# Side-chain substitutions in an antibody against a DUF3572 protein

The target was a DUF3572 domain-containing protein from Paracoccaceae.

Target sequence: MSRQETAEITALQALGWLVGQPEELGGFLNASGASPGDLARLARDPHFLAAMIDFLLETDDRVLACTRDLNLPPTALGEARQGLPGGRDPHWT

Starting antibody Fv, numbered sequentially along each chain: VH: QVQLVQSGAEVKKPGASVKVSCKASGYILTDHSMHWVRQAPGQGLEWVGWILMILGKPFYAQKFRGRVTMTRDTSISTAYMELSRLRSDDTAVYYCARNIDKPGSDAFDYWGRGTLVTVSS VL: QAVLTQPPSVSGAPGQRVTISCTGSSSNIGAGKFVHWYQQLPGTAPKLLIYGNNKRASGVPDRFSGSKSGTSASLAITGLQAEDEADYYCQSDDISTGEPVFGGGTQLTVL

Predicted structure:
């Protein structure tokens, strides 16, 4: 799998987690001006996946809760962010 | 043409479960969330929950958590809502409704015709 | 109990203008959440009329219009026709959860 494909898989897991967190989902929808219908589009669009990851990365509590529940390393969301649009590390390509 | 075709009316006793189906056609199922809304006789609309069709992940209204399950089968373009531990006040028409594909909007642009669920002893 | 408050009924004569109010709070409409409107003819499923406060759904005549101000929204129907006799519902979202919330509905009678 490419680096972007791996990041998208992680982001979809995080989206699935977010849907199951009523307070955090409400916070994301409120902060972004989004509605539940936007989540179907978000799942298909790497730019929106990046924005959703950025929301999770805003606080350590979100990152730790998400990665713990998904059995991922605490660094997994930050690493996925770098494989999504606007997240490049100069050493990736 | 978008269509949402729901399963037929059901009569249930208190304590039973009911599973309503909603077959979608005329659009790409995974491009939209699917909502479930009920309406008791002579009453208004009450939102039950939605399911993110691409992931199969549901989100339930607080009132129904613990009694409702929403699933889908993408191979036959069908969404399902199951309500358990039925009570007489669960008697209602249950609608499936598609979320409009407009940014920032959670309007429901197409609705099934509804499935009457009657709960009586 | 409905989260958004609508008058239980309104009436108007053919050709007249009626408005249906939808009053929310700082938890929904007042937080900048969109308002949508549905028409439900007797014995039928709801039909989307207005979405995103003021945008008409496909096939909806321009005599239907929506507006929003502060914590309230309004549906206006001009050139009232007998076929407009129906129940009308507003919808918005709860700011904290993103959950849809409905008004209690308004029965429109055309006299």
């Amino acid at each position: 799998m490419s680096r972007q494909e791996t990041a998208e898989i992680t982001a979809l897991q995080a989206l699935g987690w977010l849907v199951g967190q009523p307070e955090e989902l409400g916070g994301f929808l409120n902060a972004s001006g989004a509605s539940p219908g936007d989540l179907a589009r978000l799942a298909r669009d790497p730019h929106f996946l990046a924005a959703m990851i950025d929301f999770l990365l805003e606080t350590d509590d979100r990152v730790l809760a998400c990665t713990r529940d998904l059995n991922l390393p605490p660094t997994a969301l930050g690493e996925a962010r770098q494989g999504l649009p606007g997240g490049r590390d100069p050493h990736w390509t | 043409q978008v269509q949402l075709v729901q399963s037929g009316a059901e009569v249930k006793k208190p304590g039973a479960s009911v599973k309503v189906s909603c077959k979608a056609s005329g659009y790409i199922l995974t491009d939209h969330s699917m909502h479930w809304v009920r309406q008791a006789p002579g009453q208004g609309l009450e939102w039950v929950g939605w399911i993110l069709m691409i992931l199969g992940k549901p989100f339930y209204a607080q009132k129904f958590r613990g009694r409702v399950t929403m699933t889908r089968d993408t191979s036959i373009s069908t969404a399902y809502m199951e309500l358990s531990r039925l009570r007489s006040d669960d008697t209602a028409v249950y609608y499936c409704a598609r979320n409009i594909d407009k940014p920032g909007s959670d309007a429901f642009d197409y609705w099934g015709r509804g499935t009457l669920v009657t709960v009586s002893s | 109990q409905a989260v958004l408050t609508q008058p239980p009924s309104v009436s108007g004569a053919p050709g007249q203008r009626v408005t249906i109010s939808c009053t929310g709070s700082s938890s929904n409409i007042g937080a900048g959440k969109f308002v949508h409107w549905y028409q439900q003819l007797p014995g039928t499923a709801p039909k989307l009329l207005i979405y995103g406060n003021n945008k008409r759904a496909s096939g909806v005549p321009d005599r239907f219009s929506g507006s929003k101000s502060g914590t309230s929204a309004s549906l206006a129907i001009t050139g009232l026709q007998a076929e407009d006799e129906a129940d009308y519902y507003c919808q918005s979202d709860d700011i904290s959860t993103g959950e849809p919330v409905f008004g209690g509905g308004t029965q429109l009678t055309v006299l």

All structures here, and all gains, losses and ties in binding, were computed rather than measured.

## Mutant 1: heavy S33→H, I54→N, K102→F and S105→N

These substitutions replaced residues that only grazed the target: heavy S33 at target P36 and A40, heavy I54 at A43 and R44, heavy K102 at D38 and R41, and heavy S105 at S35 and D38. Predicted target engagement fell sharply relative to the baseline, the best design so far and here the starting antibody.

The mutant had no reliable bound structure, and no single substitution could be blamed. All four were dropped.

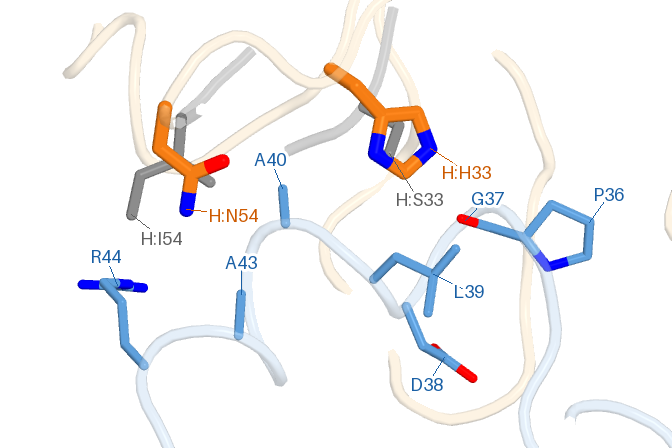
Heavy S33→H and I54→N near target P36, A40, A43 and R44, with old side chains in gray, new ones in orange and target residues in blue. Here and below, any dashes link polar atoms that lie close in one sampled model; the description keeps to bonds found in a majority of the models.

## Mutant 2: heavy L55→Y

Heavy L55, in CDR-H2, rested against L12 and L15 on a target helix. As a variant of the baseline, L55→Y was predicted to be a much weaker binder.

The antibody could not be placed with confidence. Leucine pairs well with other leucines, and tyrosine's longer, rigid ring and polar tip may not have fitted this patch. Leucine stayed.

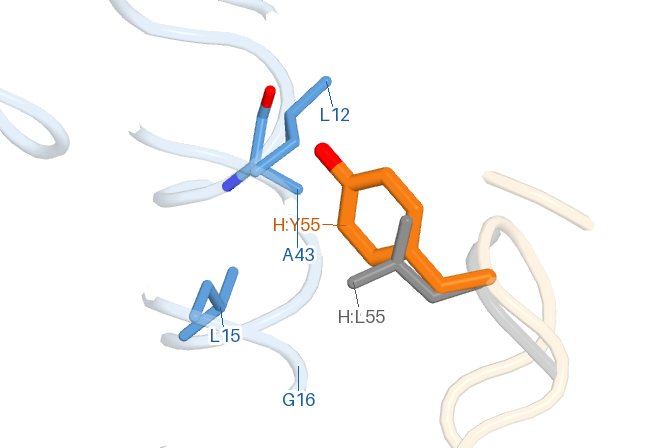
Heavy L55→Y, laid onto the baseline's pose, with target L12, L15, G16 and A43.

## Mutant 3: heavy S33→D

Heavy S33, in CDR-H1, lay just within reach of target P36 and A40. The S33→D change was predicted to hurt binding badly.

No dependable pose emerged, and the substitution was discarded. A plausible reason is that aspartate would have to shed water beside nonpolar side chains that offer its charge nothing in return.

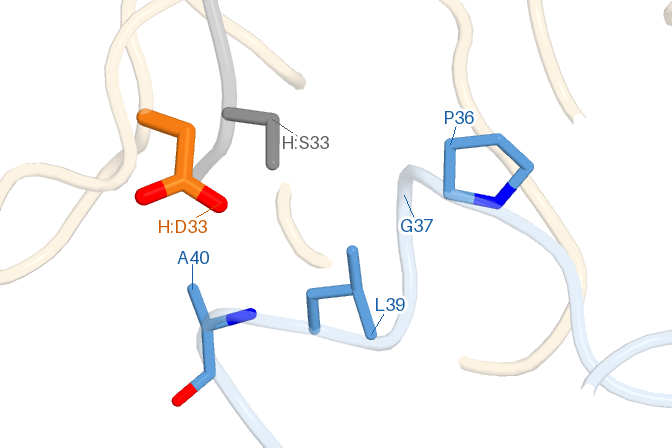
Heavy S33→D beside target P36, G37, L39 and A40.

## Mutant 4: heavy P103→G

Heavy P103, in CDR-H3, leaned on target R41. The computed effect of P103→G was a large drop in target engagement.

The bound arrangement was uncertain. Proline restricts the backbone while glycine frees it, so the loop may have become more costly to hold in its binding shape. Proline was retained.

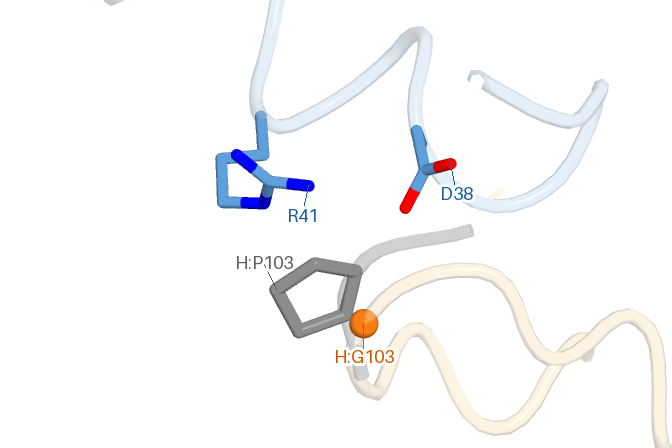
Heavy P103→G with target D38 and R41.

## Mutant 5: heavy K57→A

Heavy K57, in CDR-H2, lay against G16 and V19 on a target helix. With K57→A, the antibody was predicted to be a much stronger binder, and it became the baseline.

Alanine touched the same target residues, so the list of partners did not explain the gain. Because glycine has no side chain, the helix can be approached closely at G16. A methyl group probably suited that narrow space better than a long, charged lysine.

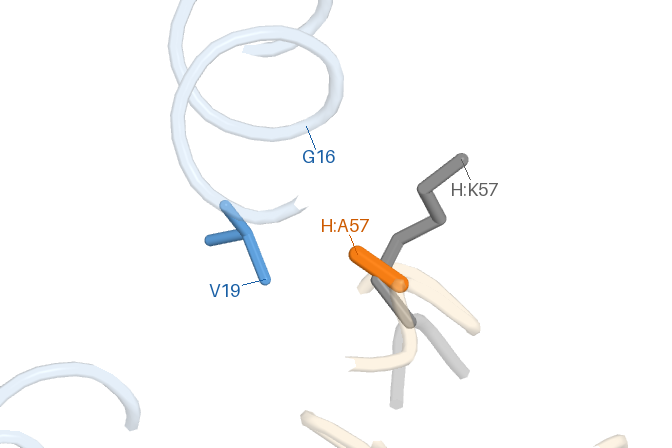
Heavy K57→A against target G16 and V19.

## Mutant 6: heavy W50→I

Heavy W50, in CDR-H2, spanned target V19, P36 and L39. The W50→I change hurt predicted binding and was not kept.

Isoleucine reached only P36. Heavy F59 gained contact with target P36 and heavy N99 hydrogen-bonded to the backbone of target G37, but heavy T30 lost its hydrogen bond to target R44 and heavy L52 its packing against target A40. The broad tryptophan ring apparently bridged nonpolar surfaces that a smaller side chain could not.

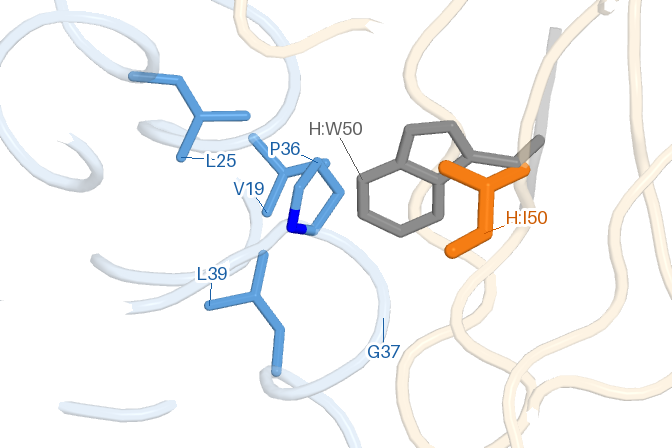
Heavy W50→I among target V19, L25, P36, G37 and L39.

## Mutant 7: heavy P103→G alongside A57

In the baseline carrying heavy A57, heavy P103 only brushed target D38 and R41. Here P103→G greatly reduced modelled target engagement, so proline stayed again.

Glycine made similarly faint contacts, while heavy I54 lost its packing against target R44. A large penalty in both backgrounds suggested that proline mattered more for loop shape than for direct contact.

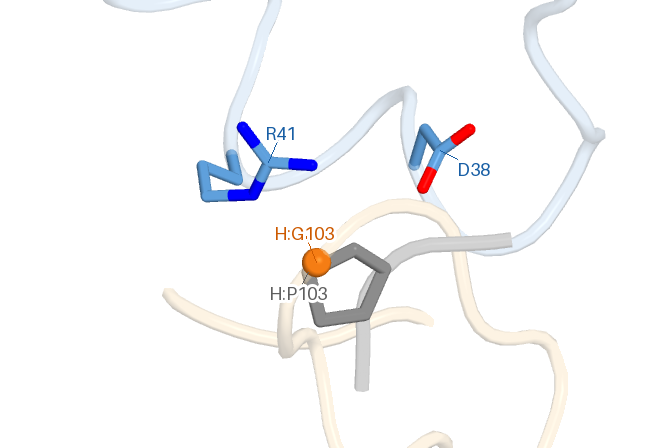
Heavy P103→G near target D38 and R41.

## Mutant 8: heavy D106→W

Heavy D106, in CDR-H3, hydrogen-bonded to target S35 and the backbone of G37, where a loop leads into a helix. The D106→W mutant was expected to be a far weaker binder than the baseline.

Tryptophan lay against target P36 but made neither bond, and the hydrogen bond from heavy T30 to target R44 also disappeared. The start of a helix exposes backbone NH groups that suit a carboxylate, and nonpolar bulk was probably a poor exchange. Aspartate remained.

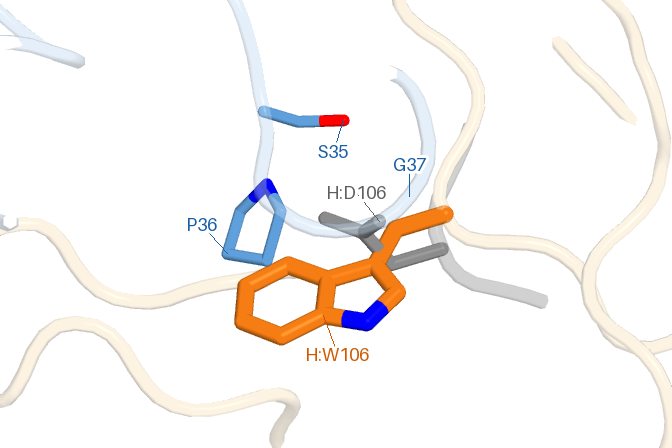
Heavy D106→W beside target S35, P36 and G37.

## Mutant 9: heavy A57→R

Heavy A57 sat against target G16 and V19. The A57→R change was computed to hurt binding severely and was rejected.

There was no trustworthy pose to inspect. Arginine is long and positive like the original lysine, so size, charge or both could have been responsible.

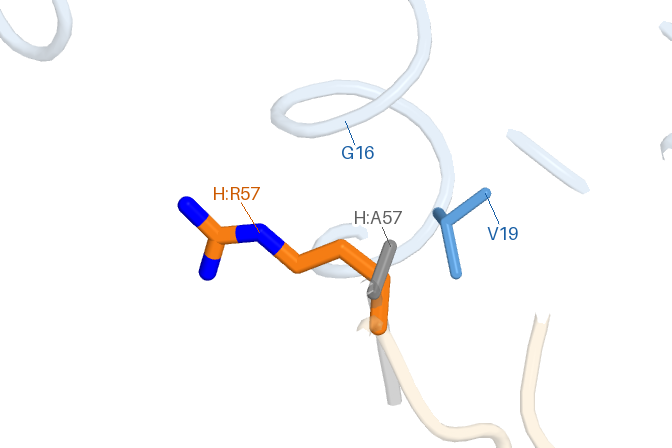
Heavy A57→R with target G16 and V19.

## Mutant 10: heavy A57→I

An uncharged isoleucine replaced the same heavy-chain alanine next to target G16 and V19. The predicted effect on target engagement was a steep reduction, and alanine stayed.

This complex was also uncertain. With lysine, arginine and isoleucine all trailing alanine, lack of room was a simpler explanation than charge alone.

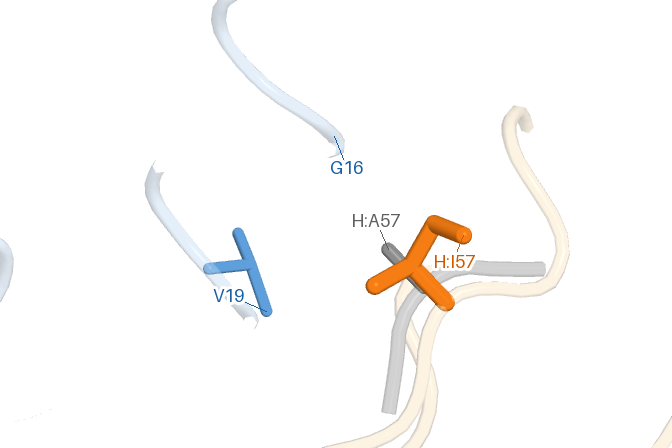
Heavy A57→I with target G16 and V19.

## Mutant 11: heavy D31→E, P58→V, N99→T and P103→Y

Heavy D31 formed a salt bridge with target R44. The others made glancing contacts: heavy P58 with target V19 and G20, heavy N99 with G37, and heavy P103 with D38 and R41. The combined mutant was predicted to be a much weaker binder and was set aside.

No bound structure could be assigned confidently. Losing heavy P103 was a reasonable suspect, given the glycine results, but the individual effects could not be separated.

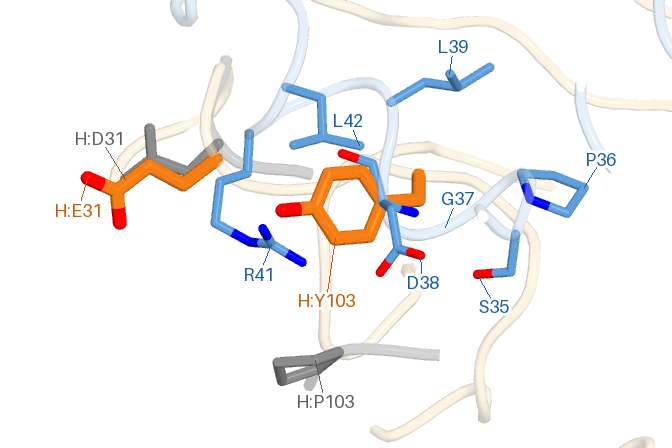
Heavy P103→Y and D31→E, laid onto the baseline's pose, with target residues including S35, D38, R41 and L42.

## Mutant 12: heavy L52→V

Heavy L52, in CDR-H2, nestled against target L39 and A40. Shortening it to valine hurt predicted binding substantially, so leucine was kept.

Valine held on to A40 but no longer reached L39, and heavy W50 lost its packing against target V19. Leucine's extra reach probably helped these neighboring hydrophobic contacts fit together.

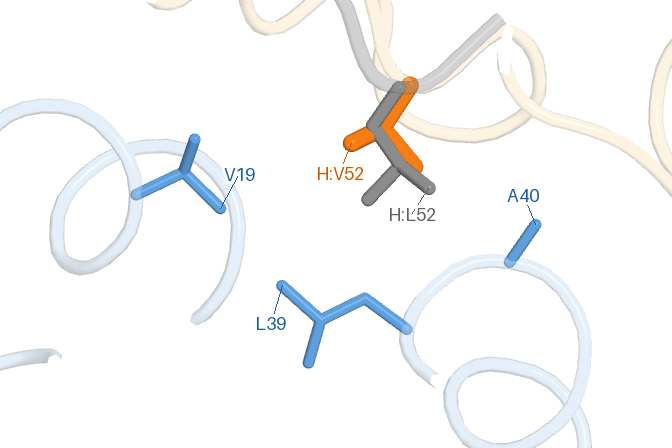
Heavy L52→V near target V19, L39 and A40.

## Mutant 13: heavy D31→Y

Heavy D31, in CDR-H1, paired its negative charge with target R44. With D31→Y, computed target engagement was reduced, and the baseline stood.

Tyrosine rested against R44, but the salt bridge was gone, along with that arginine's hydrogen bond to heavy T30 and its packing with heavy I54. Aspartate may have both attracted the arginine and positioned it for other partners.

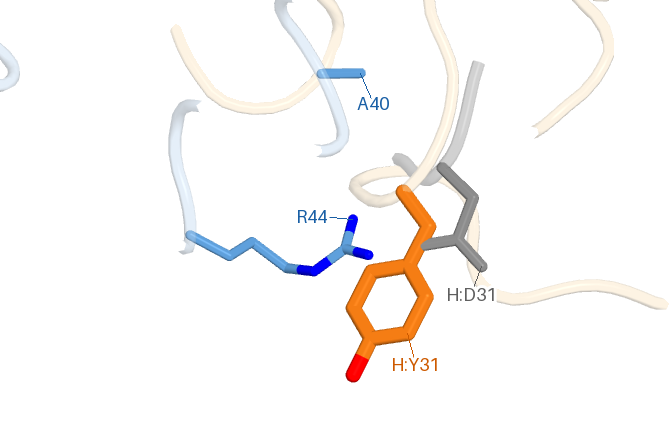
Heavy D31→Y beside target A40 and R44.

## Mutant 14: heavy S33→L

Heavy S33 still made only faint contact with target P36 and A40. As a variant of the baseline, S33→L was predicted to be a far stronger binder, and it was carried forward with heavy A57.

Leucine settled against target P36 and G37, and heavy W50 gained contact with target L25. It likely filled a nonpolar gap that serine left open, which would also explain why charged aspartate had fared poorly here.

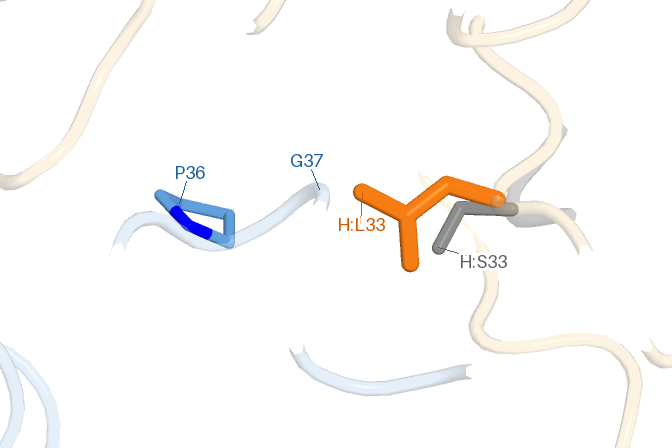
Heavy S33→L with target P36 and G37.

## Mutant 15: heavy I54→L and P58→A, light D93→Y and G98→A

Heavy I54 lay against target A43 and R44, and heavy P58 grazed V19. In CDR-L3, light D93 had no consistent target contact, and light G98 brushed target P36. Together, the four changes helped predicted binding, and all entered the baseline.

Light Y93 now packed against target P36, and heavy A57 firmed up its contact with target G16. The other new residues touched only lightly: heavy L54 at target A40, A43 and R44, heavy A58 at V19 and G20, and light A98 at G26. Aromatic rings often sit well on proline, so the tyrosine may have contributed, but no mutant tested it alone.

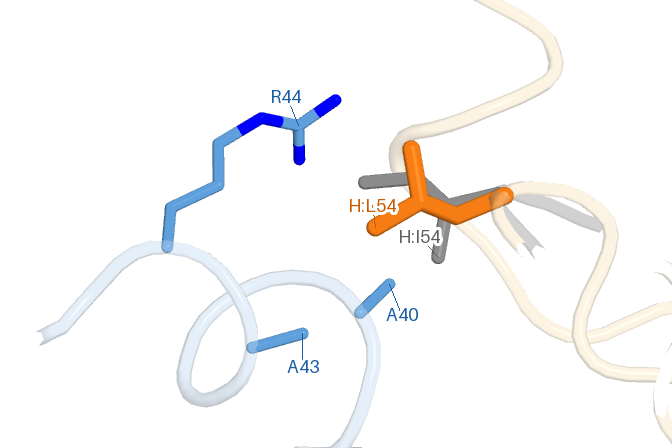
Heavy I54→L near target A40, A43 and R44.

## Mutant 16: heavy S105→Y

Heavy S105, in CDR-H3, skimmed target S35 and G37. Predicted target engagement with S105→Y was comparable to the baseline, and serine stayed.

Tyrosine found no lasting partner on the target. Its ring may have pointed into solvent, where it would add little and cost little.

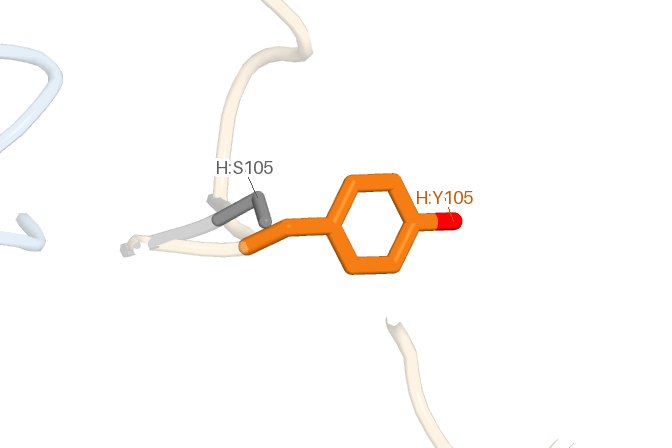
Heavy S105→Y, with no target residue close enough to be drawn.

## The best design

The best design combined heavy S33→L, I54→L, K57→A and P58→A with light D93→Y and G98→A. It was predicted to bind far better than the starting antibody, and its interface was modelled with confidence.

Final sequence: VH: QVQLVQSGAEVKKPGASVKVSCKASGYILTDHLMHWVRQAPGQGLEWVGWILMLLGAAFYAQKFRGRVTMTRDTSISTAYMELSRLRSDDTAVYYCARNIDKPGSDAFDYWGRGTLVTVSS VL: QAVLTQPPSVSGAPGQRVTISCTGSSSNIGAGKFVHWYQQLPGTAPKLLIYGNNKRASGVPDRFSGSKSGTSASLAITGLQAEDEADYYCQSYDISTAEPVFGGGTQLTVL

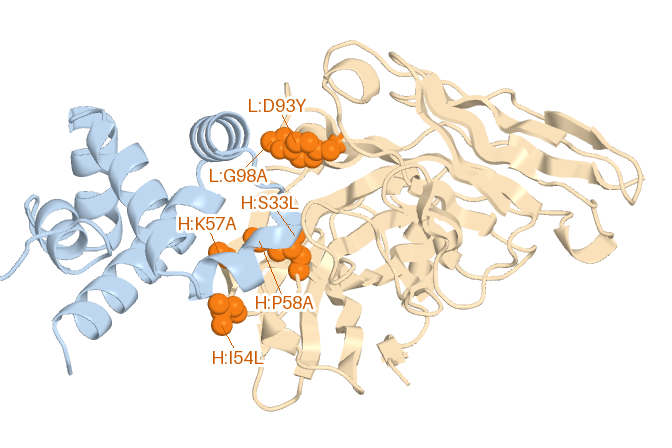
The whole final complex, with the target in pale blue, the antibody in pale orange and side chains that differ from the start as orange spheres.

## What this target wants from a binder

The predictions favored a closely fitted hydrophobic center, supplied mostly by CDR-H2. It called for a broad aromatic at heavy 50 across target V19, L25, P36 and L39, leucine at heavy 52 for target L39 and A40, and leucine at heavy 55 for target L12 and L15. Heavy 57 did best as a small alanine against target G16 and V19, whereas heavy 33 benefited from growing into a leucine over target P36 and G37. Light Y93 also covered P36, and heavy F59 and R65 met target P22, though none of these three was tested alone.

Around that center, the predictions favored aspartate at heavy 31 for target R44, supported by a hydrogen bond from heavy T30. Backbone hydrogen bonds joined heavy G104 to target D38 and light I95 to target N30. Proline at heavy 103 and aspartate at heavy 106 outperformed their replacements, although neither was among the main contacts of the final model.

The changes to avoid, by these predictions, were bulk at heavy 57, tyrosine at heavy 55, negative charge at heavy 33, smaller side chains at heavy 50 or 52, glycine at heavy 103, and aromatic rings in place of the aspartates at heavy 31 and 106.